The target is a DUF402 domain-containing protein from Actinomycetes.

Target sequence: MTSDEPVTALPCDERVSILHNGRLRAASIRRGDVVAYDWGFHQDGAEHVQRTFVLLDEGLQVNQPVLFPPEQRGWWYRDLLTLAWDGADRRLLRTQDLWLDVIVGPPDHPYRLLDLDDYADAPADGRLSPDRAAEGLRRMQRFLDRRLNRRHDTTRSRPEFPPPLVEELRTAELPRDRRLLD

Starting nanobody, numbered sequentially along the chain: EVQLVESGGGLVRAGGSLRLSCAASLRIFRSLSSSVGWFRQDPGKEREFVAAITMLFGTTSYPDSVKGRFTISKDNARNAVYLQMNNLKPEDTAVYYCAVGGFLGFEPEDIRYWGQGTQVTVSS

Backbone model:
């Protein structure tokens, strides 16, 4: 599914910054309703880069975790988020994890909701307000219906997930100039 | 409220072994989207990553300084995470903190909950 060559930036691409759970991720491109960003971490004696895609209209992000075991390589991980633009110019997007996750494997493998029982306890634990918890469930239902619960006839494909724009941005060249973080 | 309780620290001679335990309140270890691990800290220094395990797939990670000597594991029946430390060296002396972070990345800024710490002292 990946191209060996970088995808050329489109005229509608915008430079934005992501503040995810309080951490700045300035190397980002917005294309339509998707923001793609890279972030790095050090683990097992090596530097890793994880590309992540925020679906702005759906209030979630997806990625293919680089440290998934070999059996799950290429599988997708979806986080639910709160989103808020900082300022009218829409140059900084603040995101925060809402603790409701999905693992999406190949088309012939069932997807897996994670931690739904823990999510049910989150309001009582003070981790989420009741209103925010309810909104998370509504967005989960919409995501499932739009992306995963669609009928797949005899094909071995899942045409609704990932969204086509996410596939385009998987191989896009993102800005790496650290001066944009300032 | 979430609390992390470390145990198993103490004094040991170089070359010896210790096993640290981290027990959590009920909900932490049911969260498959979490990672649990250990950091250590000498007085006046930054906290150093020691080990992590993902709850979903049990994937472990270690820095080179402890790889091969330390093993992190989980016990779902006891709601606990363990750090087995073998062939201990004086430079392993530190306060060891249990930590809970998110699904990807185990950096200090990703940590949601910190334990109180347990002292490990390795004598020559």

All structures here are predicted, and the binding outcomes are computed from them rather than measured.

## Step 1: Positions 31, 56, 103 and 104

Given serine 31 to glycine, leucine 56 to asparagine, phenylalanine 103 to threonine and leucine 104 to alanine, the variant is expected to fall far short of the starting baseline in binding. Originally, Ser31 hydrogen-bonds to the target's Asp115, while the other three cover largely hydrophobic target surface, including Leu114, Phe68 and Trp39. The variant cannot be placed reliably, perhaps because so much nonpolar contact goes at once.

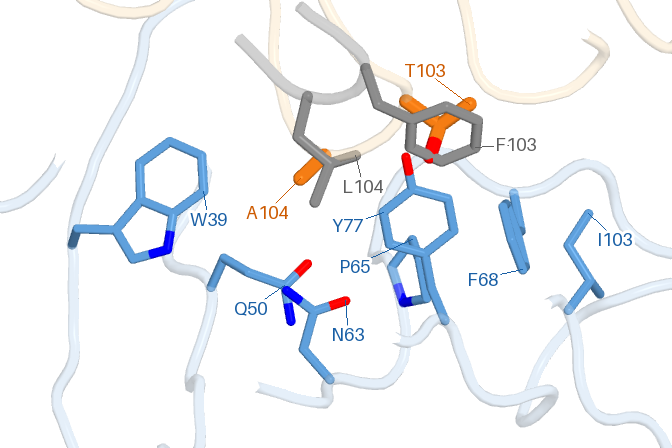
Phenylalanine 103 to threonine and leucine 104 to alanine near Trp39, Pro65, Phe68 and Tyr77, with old side chains gray, new ones orange and target residues blue. Each close-up shows one of several predicted models, with close polar atoms joined by dashes; the text counts only contacts that most of the models share.

## Step 2: Positions 30 and 109

Our calculations indicate that arginine 30 to aspartate with glutamate 109 to tyrosine is roughly neutral toward complex formation. In CDR1, Asp30 gives up a salt bridge to the target's Asp117. In CDR3, Tyr109 adds a hydrogen bond to the target's Arg23, but binder Asp110 loses its salt bridge there. Gains and losses may cancel, and neither substitution is kept.

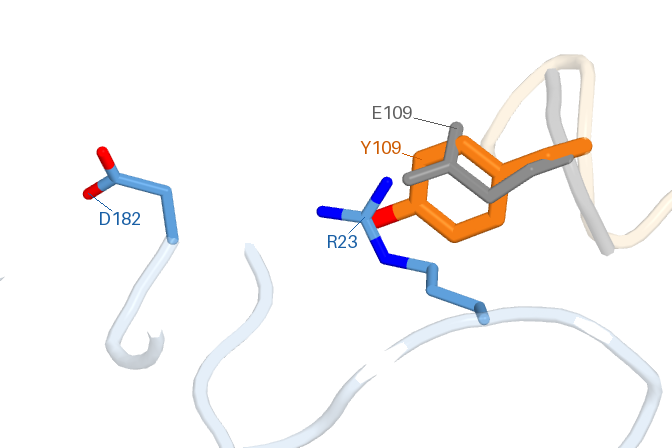
Glutamate 109 to tyrosine, with target Arg23 and Asp182.

## Step 3: Position 109

If glutamate 109 to alanine is engineered into the binder, the target is predicted to find it an essentially unchanged partner. Alanine rests against the target's Arg23 as glutamate does, suggesting that the charge adds little. The baseline stays.

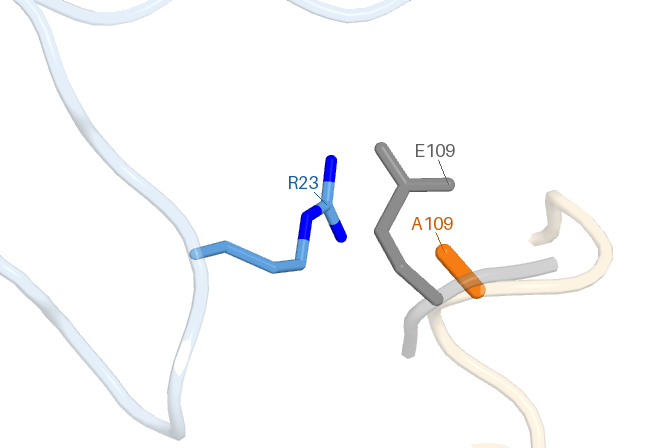
Glutamate 109 to alanine beside target Arg23.

## Step 4: Position 57

The predicted effect of phenylalanine 57 to tyrosine on binding is positive. This CDR2 ring still lies against the target's Phe68, Pro69 and Gln72, and its new hydroxyl plausibly helps by allowing a hydrogen bond to Gln72. Elsewhere, some CDR1 and CDR2 packing is lost, while binder Leu26 reaches the target's Asp125. Tyr57 joins the baseline.

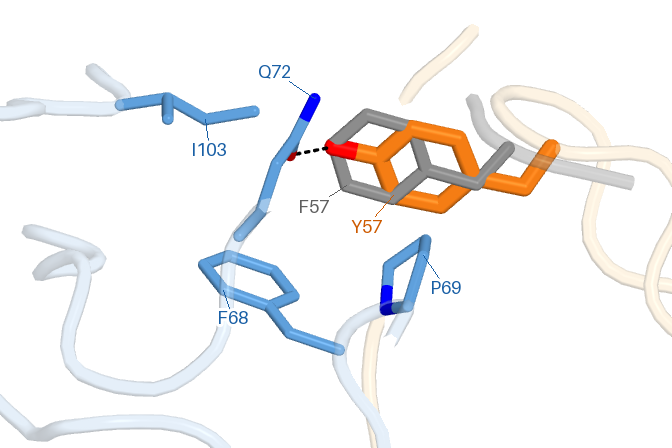
Phenylalanine 57 to tyrosine, with target Phe68, Pro69 and Gln72.

## Step 5: Position 26

With leucine 26 to glutamine, the variant is expected to bind less well than the baseline. Leucine in this CDR1 position touches the target's Asp125, whereas the polar glutamine finds no lasting partner. Binder Arg27 gains salt bridges to the target's Asp118 and Asp125 but also nears its like-charged Arg127, so the cause is uncertain. Leu26 stays.

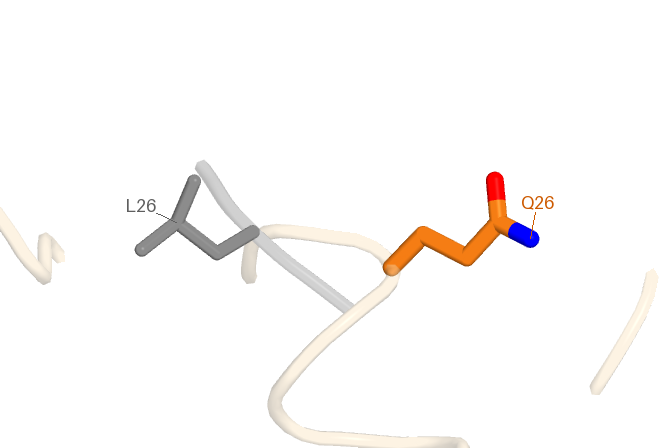
Leucine 26 to glutamine, with the old binder overlaid on the new pose and no target residue close enough to draw.

## Step 6: Position 33

Calculations indicate that serine 33 to phenylalanine strongly disfavors complex formation. This CDR1 serine hydrogen-bonds to the target's Asp115 through both side chain and backbone. Phenylalanine loses those bonds and sits against the target's Tyr77, Asp101, Ile103 and Leu114. The added packing apparently cannot replace a small hydrogen-bond donor beside acidic groups, and Ser33 is retained.

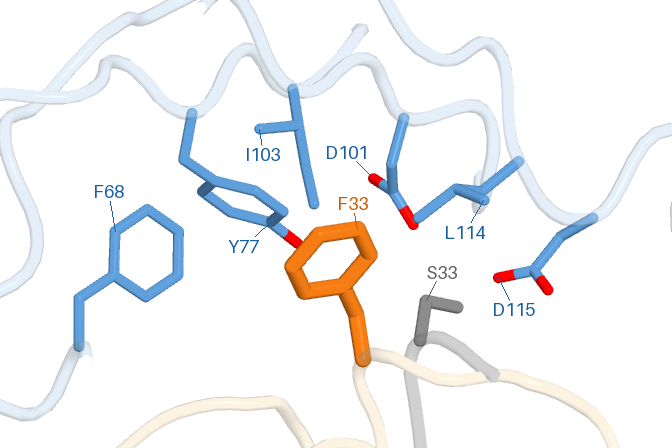
Serine 33 to phenylalanine among target Tyr77, Asp101, Ile103, Leu114 and Asp115.

## Step 7: Positions 103 and 112

If phenylalanine 103 to isoleucine and arginine 112 to tyrosine are introduced into CDR3, the target is predicted to find the binder a looser partner. Phe103 spans the target's Pro65, Phe68 and Tyr77, but the shorter, branched isoleucine reaches only Tyr77. Tyr112 hydrogen-bonds to the target's Asp97, where arginine has no stable contact. Lost packing may explain the outcome, though neither substitution is tested alone. Both are dropped.

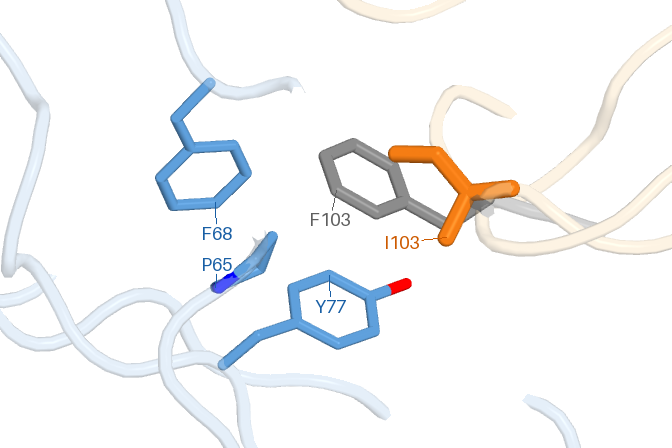
Phenylalanine 103 to isoleucine, with target Pro65, Phe68 and Tyr77.

## Step 8: Positions 103 and 105

Together, phenylalanine 103 to methionine and glycine 105 to serine have a positive predicted effect on binding. The long, flexible methionine lets go of the target's Pro65 but holds Phe68 and Tyr77. Ser105 settles against the target's Trp39 and Phe41, where glycine only grazes Phe41 and Gln43. Binder Tyr57 loses its hydrogen bond, while CDR1 gains packing. Either substitution could be responsible, and both enter the baseline.

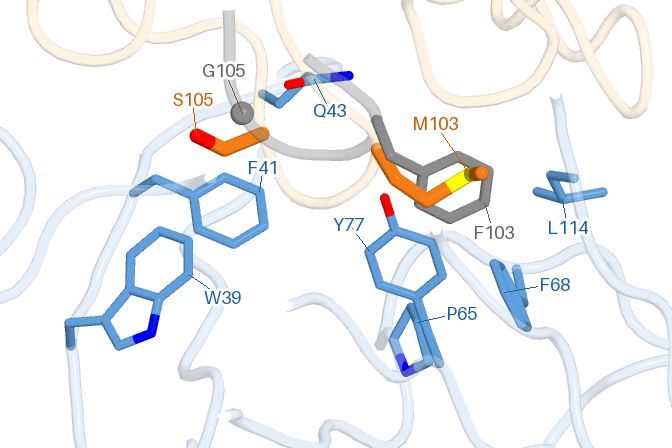
Phenylalanine 103 to methionine and glycine 105 to serine, with target Trp39, Phe41, Phe68 and Tyr77.

## Step 9: Position 109

Given glutamate 109 to alanine on this new baseline, the variant is expected to bind about equally well. Both side chains lean on the target's Arg23, so the carboxylate again looks dispensable. The substitution is not carried forward here.

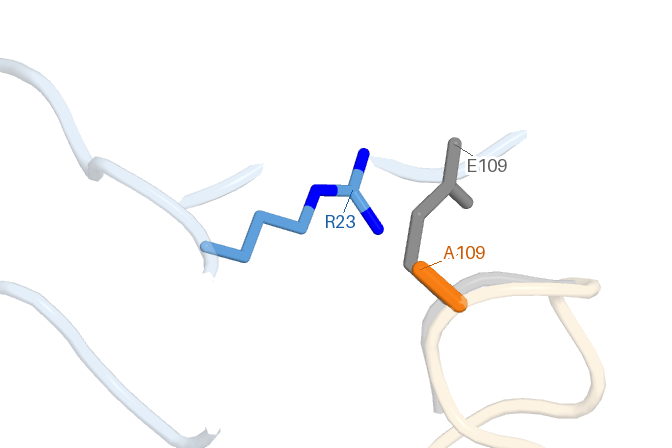
Glutamate 109 to alanine next to target Arg23.

## Step 10: Positions 61 and 109

Our calculations indicate that serine 61 to leucine with glutamate 109 to alanine is about neutral toward complex formation. In CDR2, Leu61 keeps contact with the target's Gln43 and Asp44, trading a hydrogen bond to Gln43 for nonpolar packing on Leu67. Ala109 adds a backbone hydrogen bond to the target's Arg23. The exchange seems even, and the baseline stands.

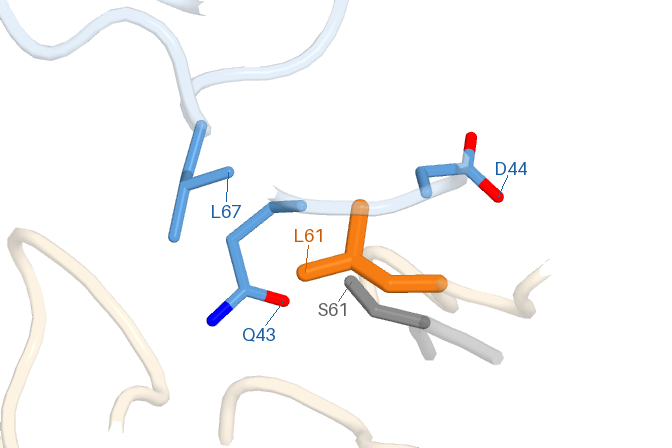
Serine 61 to leucine, with target Gln43, Asp44 and Leu67.

## Step 11: Positions 31, 57, 102 and 108

With serine 31 to arginine, tyrosine 57 to phenylalanine, glycine 102 to threonine and proline 108 to alanine, the binder is predicted to be much the same partner for the target. Arg31 replaces a hydrogen bond to the target's Asp115 with salt bridges to Asp101, Asp115 and Asp118, but approaches its positive Arg127. Phe57 packs as tyrosine does, and CDR3 positions 102 and 108 make no lasting contact before or after. Repulsion and lost packing at binder Leu26 and Ser105 may offset the bridges. None of the four is kept.

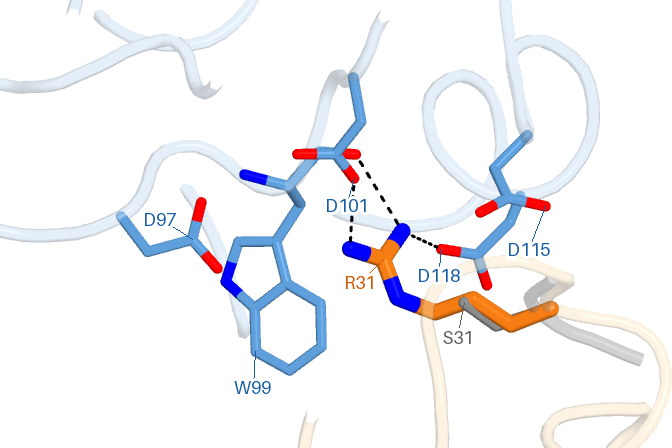
Serine 31 to arginine, with target Trp99, Asp101, Asp115 and Asp118.

## Step 12: Position 56

The computed effect of leucine 56 to phenylalanine on binding is negative. Both CDR2 side chains contact the target's Ile103 and Leu114, and the ring also reaches its Arg112. These contacts do not explain the decline, though a rigid ring may fit less comfortably. Leu56 remains.

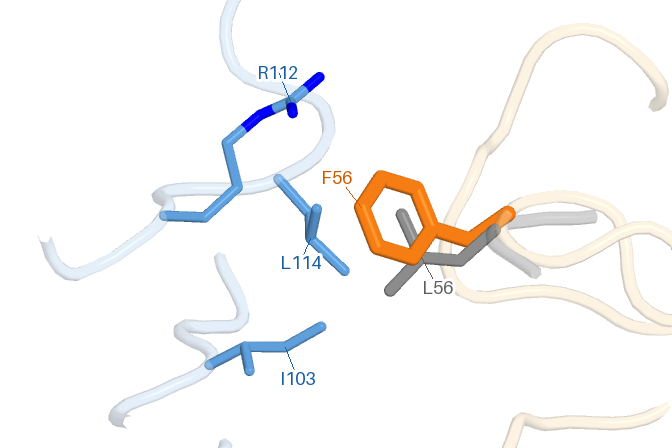
Leucine 56 to phenylalanine against target Ile103, Arg112 and Leu114.

## Step 13: Positions 31, 55, 107 and 109

Given serine 31 to glutamine, methionine 55 to glycine, glutamate 107 to isoleucine and glutamate 109 to alanine, the variant is expected to surpass the baseline in binding. The longer Gln31 hydrogen-bonds to the target's Asp118 instead of Asp115. Ile107 loses glutamate's hydrogen bond to the target's His42 backbone but offers a nonpolar surface to Phe41. Ala109 still touches the target's Arg23, and position 55 in CDR2 has no stable contact either way. Shedding two negative charges may suit this acidic target, but no single substitution can be credited. All four pass into the baseline.

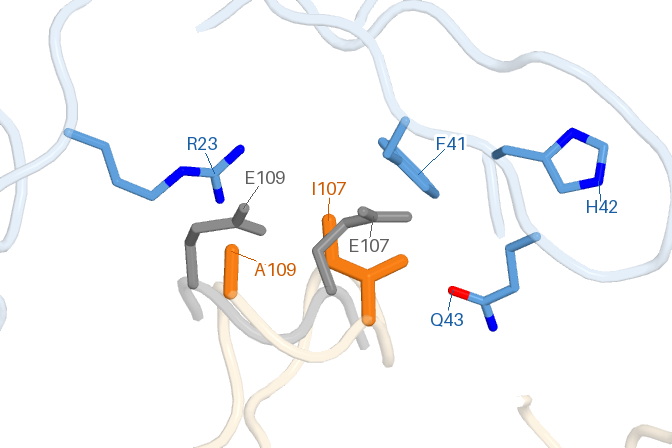
Glutamate 107 to isoleucine and glutamate 109 to alanine, with target Arg23, Phe41 and His42.

## Step 14: Positions 31, 32, 56 and 107

Calculations indicate that glutamine 31 to lysine, leucine 32 to phenylalanine, leucine 56 to proline and isoleucine 107 to threonine together weigh heavily against complex formation. Lys31 swaps a hydrogen bond for salt bridges to the target's Asp115 and Asp118, and Thr107 still meets its Phe41. However, Phe32 and Pro56 both lose the target's Leu114, and proline only brushes Ile103. Uncovering this hydrophobic patch may outweigh the charge pairing. The set is discarded.

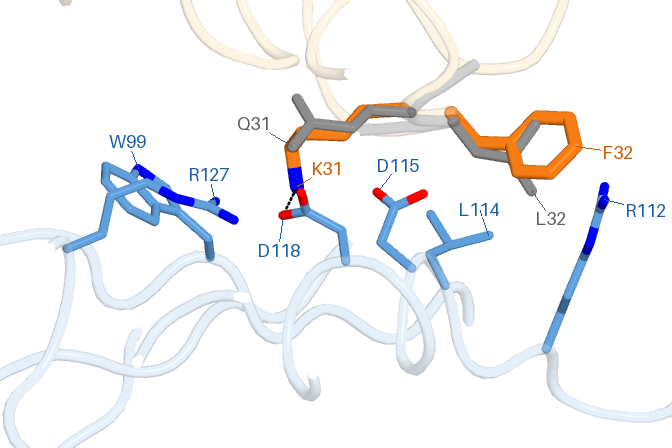
Glutamine 31 to lysine and leucine 32 to phenylalanine, with target Leu114, Asp115 and Asp118.

## Step 15: Positions 57 and 109

If tyrosine 57 to histidine and alanine 109 to glycine are built in, the target is predicted to hold the binder about as tightly. Histidine preserves the ring contacts with the target's Phe68, Pro69 and Gln72 and adds a hydrogen bond to Gln72. Glycine gives up most contact with the target's Arg23. Both changes appear tolerated, but neither is adopted.

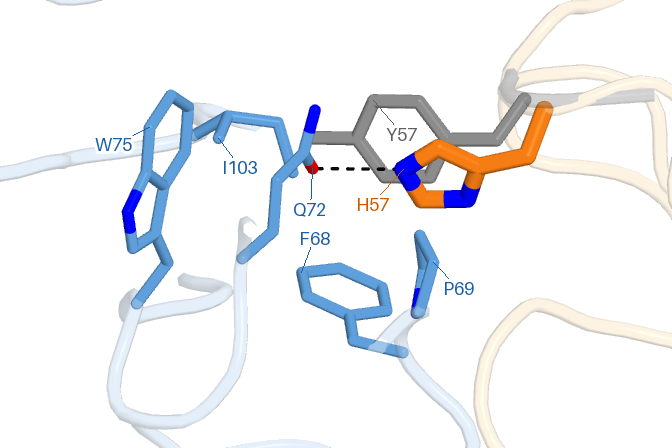
Tyrosine 57 to histidine, with target Phe68, Pro69 and Gln72.

## Step 16: Positions 26 and 103

The predicted effect of leucine 26 to tryptophan with methionine 103 to tyrosine is negative for binding. Trp26 keeps leucine's contact with the target's Arg127 and adds Trp99. Tyr103 stays on the target's Tyr77, gains Pro65 and Asp79 and hydrogen-bonds to Asn63, but leaves Phe68. Binder Ser33 also loses a hydrogen bond to the target's Asp101. Those losses may matter more than the additions, and neither substitution is kept.

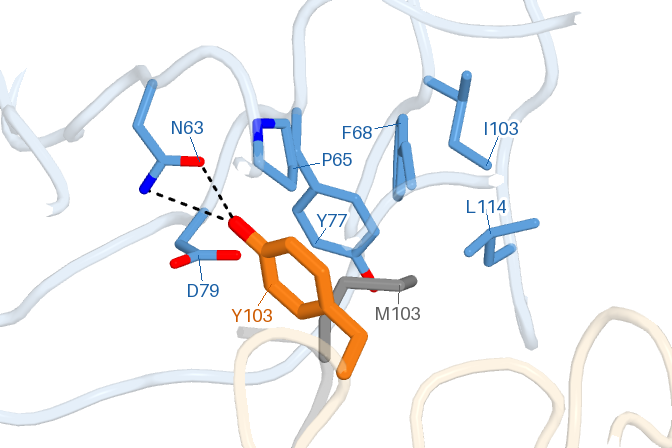
Methionine 103 to tyrosine, with target Asn63, Pro65, Phe68, Tyr77 and Asp79.

## Final design and target preferences

The best design comes from step 13 and carries Gln31, Gly55, Tyr57, Met103, Ser105, Ile107 and Ala109. It has a confidently modelled interface and is predicted to bind far better than the starting nanobody.

Final sequence: EVQLVESGGGLVRAGGSLRLSCAASLRIFRQLSSSVGWFRQDPGKEREFVAAITGLYGTTSYPDSVKGRFTISKDNARNAVYLQMNNLKPEDTAVYYCAVGGMLSFIPADIRYWGQGTQVTVSS

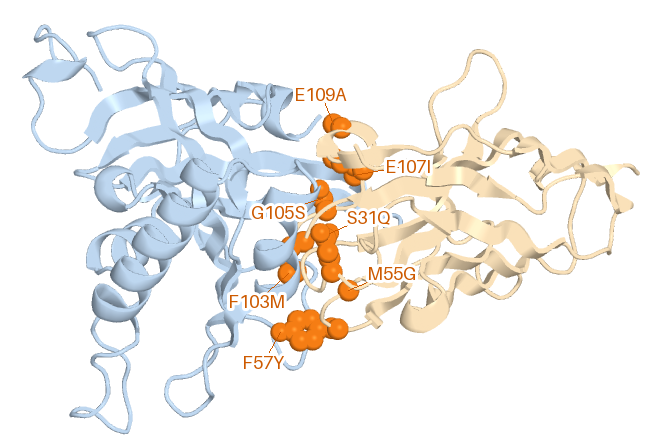
The final complex, with the target pale blue, the binder pale orange and side chains that differ from the start as orange spheres.

The predictions favor a binder that pairs hydrogen bonds to the target's aspartates with well-fitted hydrophobic contacts. In CDR1, they favor a small donor, Ser33, at the target's Asp101 and Asp115, and leucine over glutamine at position 26. Binder Leu32 and Leu56 cover the target's Leu114, and position 57 suits a ring with a polar group facing its Phe68, Pro69 and Gln72.

In CDR3, the favored designs have a long nonpolar side chain at 103 that reaches both Phe68 and Tyr77 on the target. Leu104, Ser105 and Ile107 cover the target surface around Trp39 and Phe41. Gln31, Ser105 and Ile107 arrive only with other substitutions, so their individual value is uncertain, while position 109 is permissive.

The predictions argue against phenylalanine at 33 or 56 and against stripping several hydrophobic contacts at once. Extra salt bridges from position 31 bring no predicted net gain in the combinations tried.